Designing a minibinder against the chaperone SecB

A phenylalanine on a helix of SecB, the bacterial protein-export chaperone, marked the hydrophobic centre of this site, between an exposed strand and a long, proline-containing loop. All structures and binding effects described here were predicted by computation, and none was measured.

Target sequence: MKFKEFALLKLNFDLNDDFKVEDTDTNIEMTPEITMSHQFIEEKKQLVVVLGLRQLTGNIPYRFEIKAGSLFQFANIPEENILKQLATINCPAIIFPYVRETIADLTRRAGFPPLHLDPINFIQLAKEREIQQKKKVGESEKIAE

Starting binder, 63 residues: NDDDETIVYPAKYRIRITLDQPYIDEKGRKVYHVLQIVKLYLYDKDGNEKFLSENEYDFDKVQ

Structure prediction before any mutation:
């Protein structure tokens, strides 16, 4: 697998004119949401992964949506399980540092304290998603004991 | 599947940023004290949350 391309596909950052900084302490609370999509193009042996970070609402000084896309080239079509792991773990882990840097830079350039995000353990996220899927299947079967 | 469906990851940040009233330093520069608390949570299909991490960023911002 070769990392071939990276692009910022969406970069929206809007100041919130309704937000007011008080003469005393100011508190800002936000819950940025992380999105992902991927597509494997078999005829080109290419994986496209798009990772997003968005905060579209709230009483906050700015609102934003960032989407970063990357293209990964394969020599051979990978097995489905390997492709799923790459698309949900390895490829997002390669892309996300660029998204973190982008939002920190945008907030700083807008005159605010840089917004620092923690790194994400995408292995842990994928494991938790699998656990949720297994619990859903177990609930539907209604296991008798 | 292969379509362009957007999936929301089952993880979200919760971020609190506190800006103290600015002060003037010894060189006459306006300085803000910034406390940024960043929490990461995992959410299940029912909306229950699981705490994953917390980090604190404490720094001065010179205007």
């Amino acid at each position: 697998m070769k990392f071939k391309e990276f692009a910022l596909l969406k970069l929206n950052f809007d100041l919130n004119d309704d937000f007011k900084v008080e003469d005393t302490d100011t508190n800002i609370e936000m819950t940025p949401e992380i999105t992902m999509s991927h597509q494997f193009i078999e005829e080109k042996k290419q994986l496209v992964v798009v990772l997003g970070l968005r905060q579209l609402t709230g009483n906050i000084p700015y609102r934003f949506e960032i989407k970063a896309g990357s293209l990964f080239q394969f020599a051979n079509i990978p097995e489905e399980n390997i492709l799923k792991q790459l698309a949900t773990i390895n490829c997002p882990a390669i892309i996300f540092p660029y998204v973190r840097e982008t939002i920190a830079d945008l907030t700083r350039r807008a005159g605010f304290p840089p917004l620092h995000l923690d790194p994400i353990n995408f292995i842990q996220l994928a494991k938790e998603r699998e656990i949720q899927q297994k619990k859903k299947v177990g609930e539907s079967e209604k296991i008798a004991e | 599947n292969d379509d362009d469906e957007t999936i929301v990851y089952p993880a979200k940040y919760r971020i609190r940023i506190t800006l103290d009233q600015p002060y003037i330093d010894e060189k006459g520069r306006k300085v803000y004290h910034v406390l940024q608390i960043v929490k990461l949570y995992l959410y299940d299909k029912d909306g229950n949350e699981k705490f994953l991490s917390e980090n604190e960023y404490d720094f001065d911002k010179v205007q």

That phenylalanine, F96, lay against the binder's Y13. The binder's first strand paired with the target backbone from T26 to I34, while its third and fourth strands covered the target loop from F112 to D118 and reached the helix beyond. Each variant was compared with its parent, the best design up to that point.

1. L19E replaced a first-strand leucine that rested against target T26 and shared a backbone hydrogen bond with it. Predicted affinity was far lower, and the variant could not be placed reliably on the target. A carboxylate was probably a poor substitute for nonpolar contact, especially beside the target's acidic E22, D23 and D25.

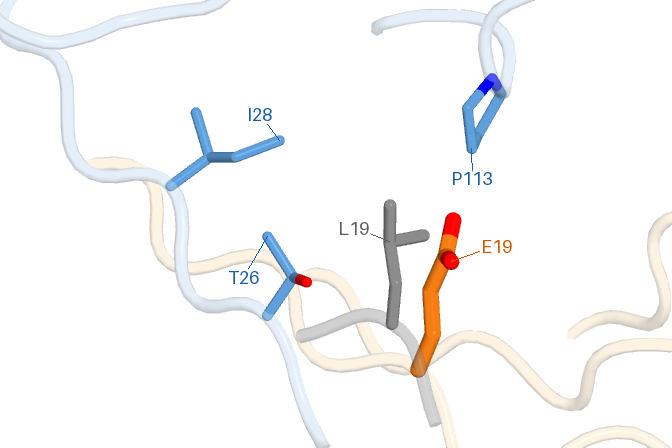
L19E laid onto the parent's pose, with the old side chain in gray, the new one in orange and target T26, I28 and P113 in blue. Each close-up shows one of several predicted models, with close polar atoms joined by dashes; some don't hold up in repeat predictions, and the text doesn't count them.

2. Y9W and Q36F came together. In the binder's N-terminal loop, Y9 touched target I34, M36, F122 and L125 and hydrogen-bonded to the I34 and T88 backbones; on the third strand, Q36 bonded to the backbone of target P114 and H116. The modelled interface deteriorated severely, leaving no dependable pose. Phenylalanine cannot make the glutamine's hydrogen bonds, and tryptophan may have been too bulky, but neither mutation was tested alone.

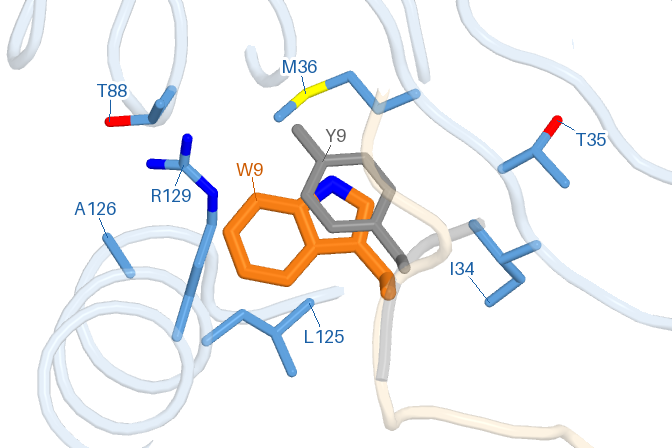
Y9W among target I34, M36, T88 and L125.

3. K45L removed a binder loop lysine that formed a salt bridge with target E139. Predicted affinity was about the same, and the parent was kept. The leucine leaned on target K136, while binder E5 gained a backbone bond to target H38 and binder K12 lost its packing against target E33. The salt bridge was apparently dispensable.

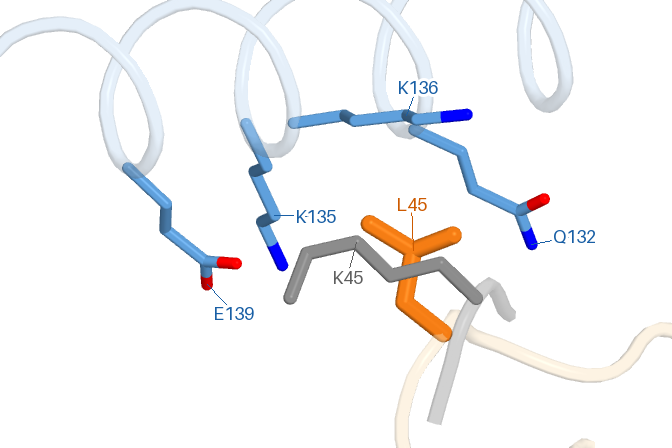
K45L beside target Q132, K135, K136 and E139.

4. R16K shortened a first-strand residue that lay against target E29 and paired with its charge. The modelled interface was essentially no better or worse, so arginine stayed. Lysine kept the packing without the salt bridge, suggesting that this ion pair contributed little.

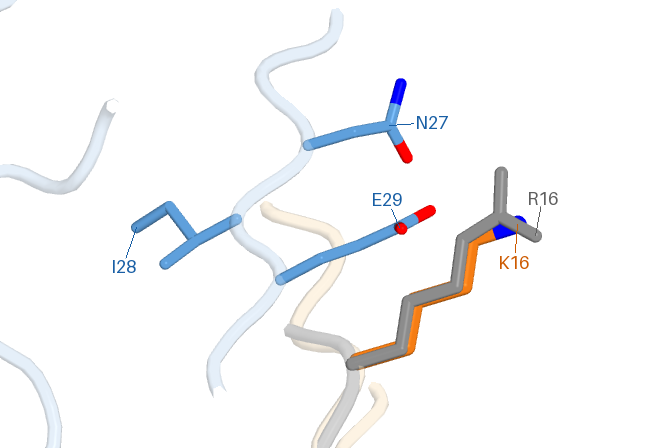
R16K across from target N27, I28 and E29.

5. E5Y changed a binder loop residue with no lasting contact, and Y13F took the hydroxyl from the tyrosine that sat among target P32, I34, F96, L117 and I120 and bonded to the D118 backbone. Predicted affinity hardly moved, and neither mutation was retained. Binder Y5 met target H38, while F13 lost the hydroxyl's bond but stayed in the pocket, adding contact with target L53 and a backbone bond to P32. The ring probably mattered more than its hydroxyl, though the two mutations could have offset each other.

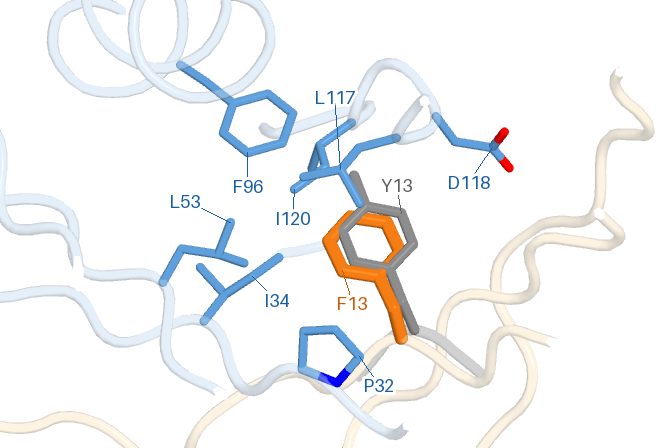
Y13F surrounded by target P32, I34, L53, F96, L117, D118 and I120.

6. D4P and I7K altered the binder's N-terminal loop, where D4 had no regular partner and I7 made a backbone bond with target M36. There was no appreciable change in predicted affinity, and the parent stood. The proline only grazed target S37, and the lysine brushed T35 and M36 without that bond, which therefore seemed inessential.

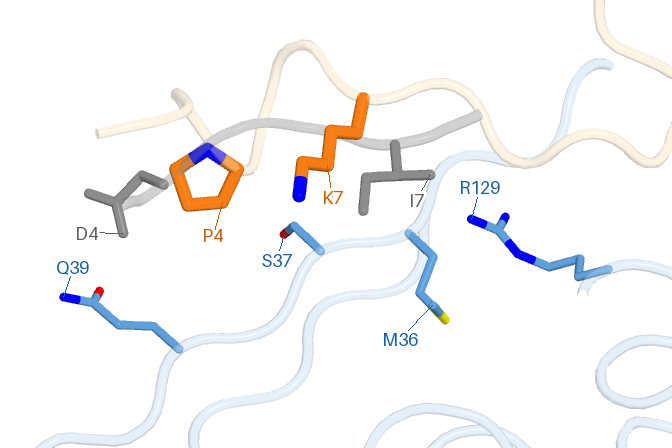
I7K and D4P near target M36, S37, Q39 and R129.

7. L19V put a smaller, branched side chain in place of the leucine on target T26. Predicted affinity stayed level, and leucine was kept. Valine preserved the backbone bond but not the packing, and binder Q21 gained a backbone hydrogen bond to target D25. Set beside L19E, this suggested that the glutamate's charge had cost more than the loss of leucine's bulk.

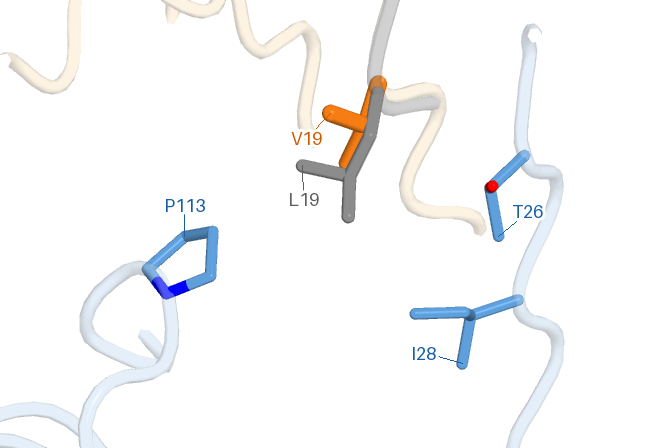
L19V with target T26, I28 and P113.

8. Q36E turned an amide into an acid where the binder lay on target L115 and bonded to the P114 and H116 backbone. The modelled interface deteriorated sharply, and no convincing bound arrangement emerged. Glutamate has nearly the same shape but cannot donate hydrogen bonds, so it probably faced the loop's carbonyl oxygens with an unsatisfied charge. The phenylalanine in variant 2 also lacked a donor.

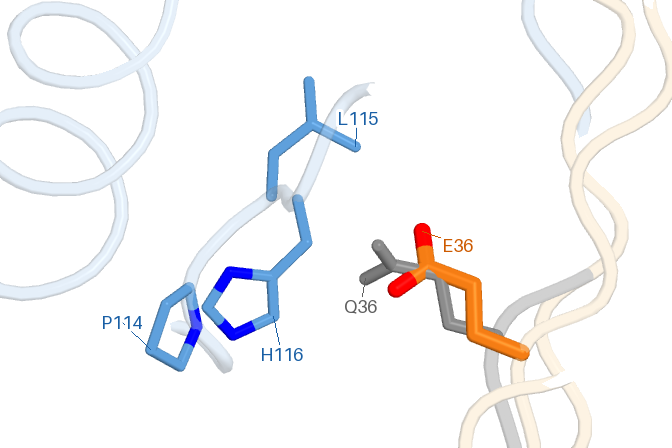
Q36E laid onto the parent's pose beside target P114, L115 and H116.

9. K61Y replaced a fourth-strand lysine lying against target F112 and P113. Predicted affinity was higher, and this variant became the parent. Tyrosine kept both contacts, extended to target G111 and hydrogen-bonded to the G111 and F112 backbone; binder Q21 again bonded to target D25. A flat ring with a polar tip plausibly suited a loop offering both nonpolar surface and free backbone groups.

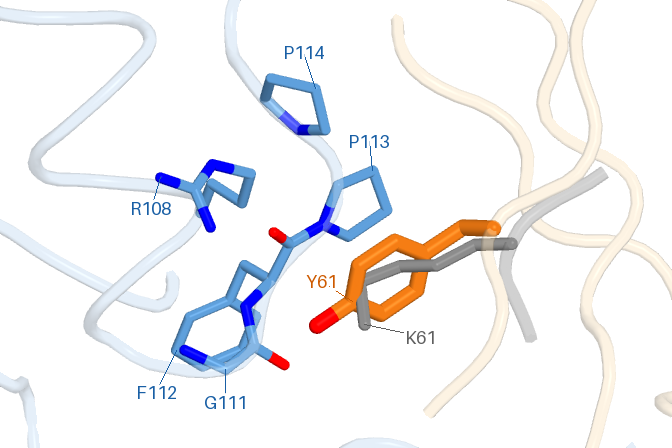
K61Y alongside target R108, G111, F112, P113 and P114.

10. D2E lengthened a binder residue that skimmed target Q39 to E42, and Y57E replaced a fourth-strand tyrosine that rested on target H116 and bonded to D118. The modelled interface came out about even, and neither mutation was carried forward. Binder E2 found no stable partner, while E57 touched and hydrogen-bonded to target H116. That bond may have balanced the losses, which included the bonds from binder positions 55 and 57 to target D118 and some packing by binder L19 and F59.

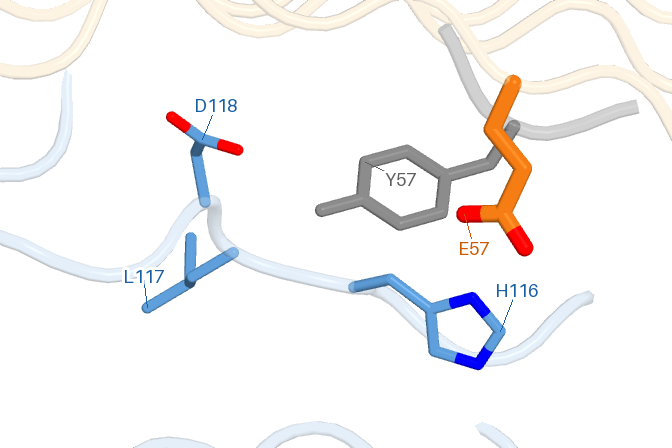
Y57E next to target H116, L117 and D118.

11. A11L enlarged a first-strand alanine that touched target I34 and paired with its backbone. The modelled interface improved greatly, making this the new parent. Leucine kept those interactions and reached L125 on the target helix. Binder Y9 and L42 also gained contacts with target R129, and binder Y57 bonded to the target L117 backbone. The larger side chain probably filled a hydrophobic gap between strand and helix.

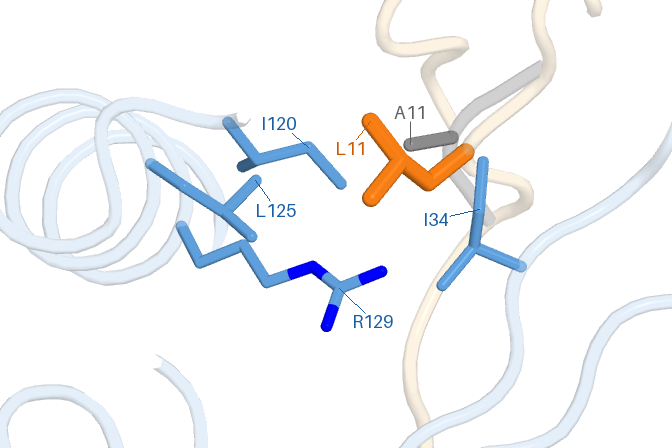
A11L amid target I34, I120, L125 and R129.

12. I7V trimmed a binder loop residue that, in this parent, lay only loosely against target Q133 and K136. Predicted affinity was effectively unchanged, and isoleucine remained. Valine just brushed Q133, consistent with a side chain that had little to do at the interface.

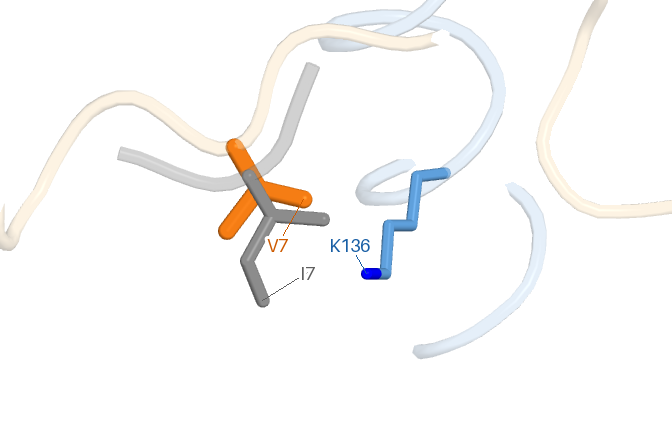
I7V near target K136.

13. P10V replaced the proline just before the binder's first strand, which made only glancing contact with target E33. Predicted affinity was lower, so proline stayed. Valine settled against E33, and binder Y9 gained packing on target M36, L125 and R129 but lost its hydrogen bond to R129. Binder Y13 also lost target L53, and binder Q36 its bond to target P114. Proline's rigidity may have helped seat the neighbouring residues.

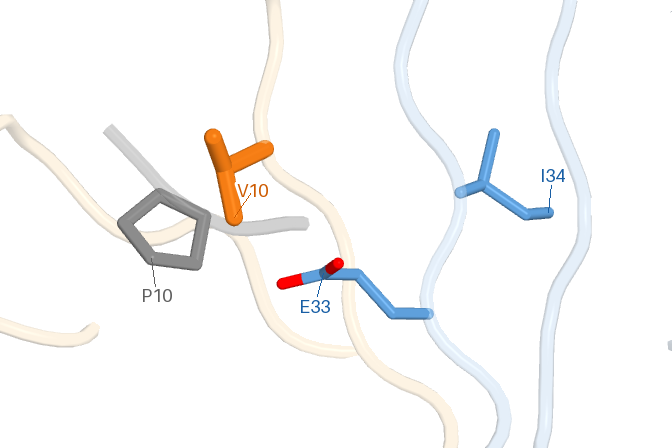
P10V beside target E33 and I34.

14. D44T changed an aspartate at the end of the binder's third strand, by now scarcely in contact with target Q132. The modelled interface deteriorated markedly, and the mutation was dropped. Threonine touched Q132 just as lightly, yet binder Y9, Y13 and Q36 suffered the same losses as in variant 13. The local contacts did not explain this; aspartate may have supported the binder's adjoining turn.

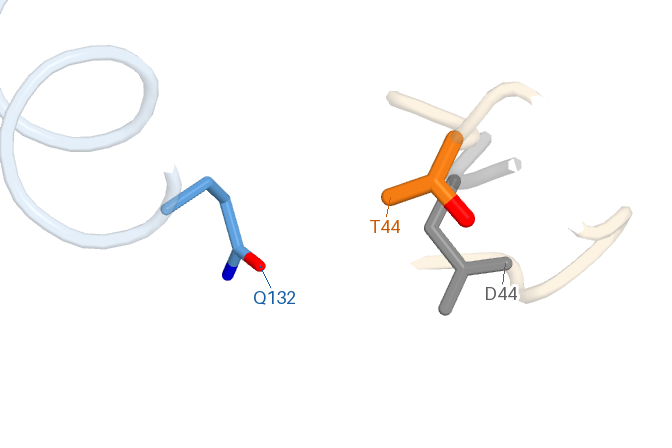
D44T with target Q132.

15. T18L replaced a first-strand threonine hydrogen-bonded to target N27, and Y32R a third-strand tyrosine that hardly reached target V21. Predicted affinity was higher, and both mutations passed into the parent. Leucine lay against N27, and arginine bonded to the backbone of target E22 and T24. Binder R16 and Q21 gained packing nearby, while L19, V38 and Y61 each lost some. A positive hydrogen-bond donor plausibly suited this acidic loop, but the credit could not be divided between the mutations.

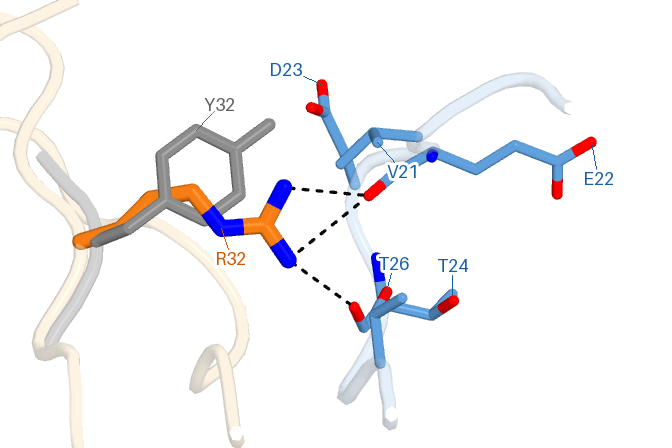
Y32R facing target V21, E22, D23, T24 and T26.

16. E54D shortened a fourth-strand glutamate at the fringe of target D118. Predicted affinity was much lower, with no trustworthy pose, and glutamate was retained. So faint a contact could not account for the result. Aspartate is less favourable in strands and may have disturbed the binder's sheet.

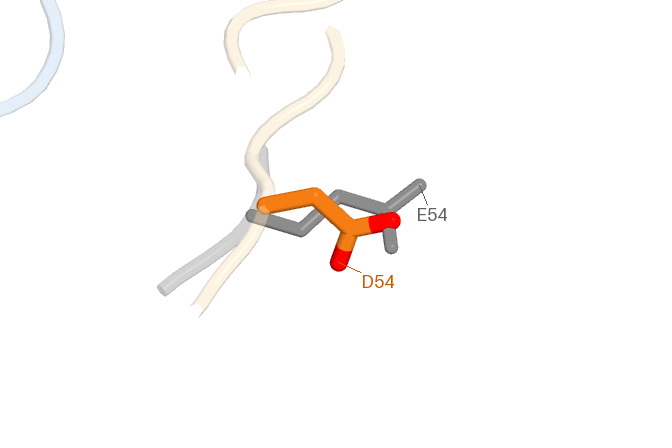
E54D laid onto the parent's pose, with no target residue close enough to draw.

17. L11N put a polar side chain of similar size in place of the leucine between target I34 and L125. The modelled interface deteriorated steeply, and the parent was kept. Asparagine held the backbone bond and the L125 contact and bonded to target R129, but no longer packed against I34. Among other shifts, binder L42 lost its contact with target L125. With alanine and asparagine both well behind leucine, the position appeared to need bulk and hydrophobicity together.

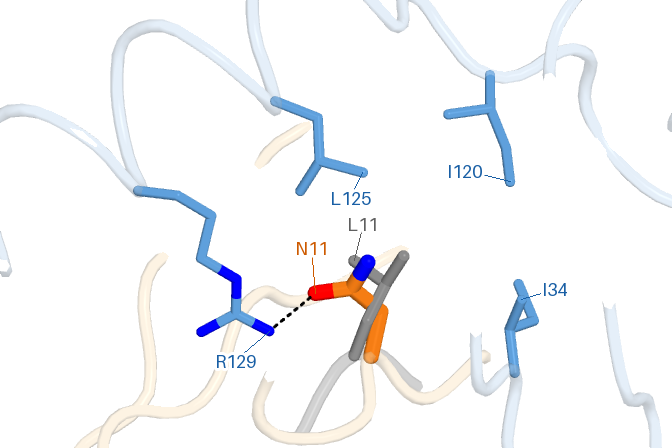
L11N among target I34, I120, L125 and R129.

The best design was variant 15, which carried A11L, T18L, Y32R and K61Y. Its interface was modelled with confidence, and its predicted affinity was far higher than that of the start.

Final binder sequence: NDDDETIVYPLKYRIRILLDQPYIDEKGRKVRHVLQIVKLYLYDKDGNEKFLSENEYDFDYVQ

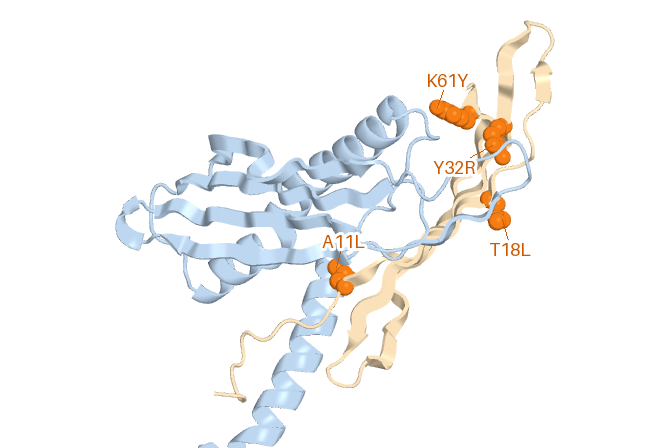
The final complex, with SecB in pale blue, the binder in pale orange and the side chains changed by A11L, T18L, Y32R and K61Y as orange spheres.

For this target, the predictions favoured a binder strand paired along T26 to I34, with leucine at binder position 11 spanning target I34 and L125, an aromatic ring at 13 against target F96, and leucine or valine at 19. Along the target's G111 to D118 loop, they favoured side chains that both pack and hydrogen-bond to backbone, notably glutamine at binder position 36 and tyrosine at 61. Arginine at 32 and leucine at 18 were favoured as a pair near the target's acidic loop. Within the binder, the predictions argued against acids at 19 and 36, a small or polar residue at 11, and casual replacement of P10, D44 or E54, which hardly touched the target yet proved sensitive to the mutations tried.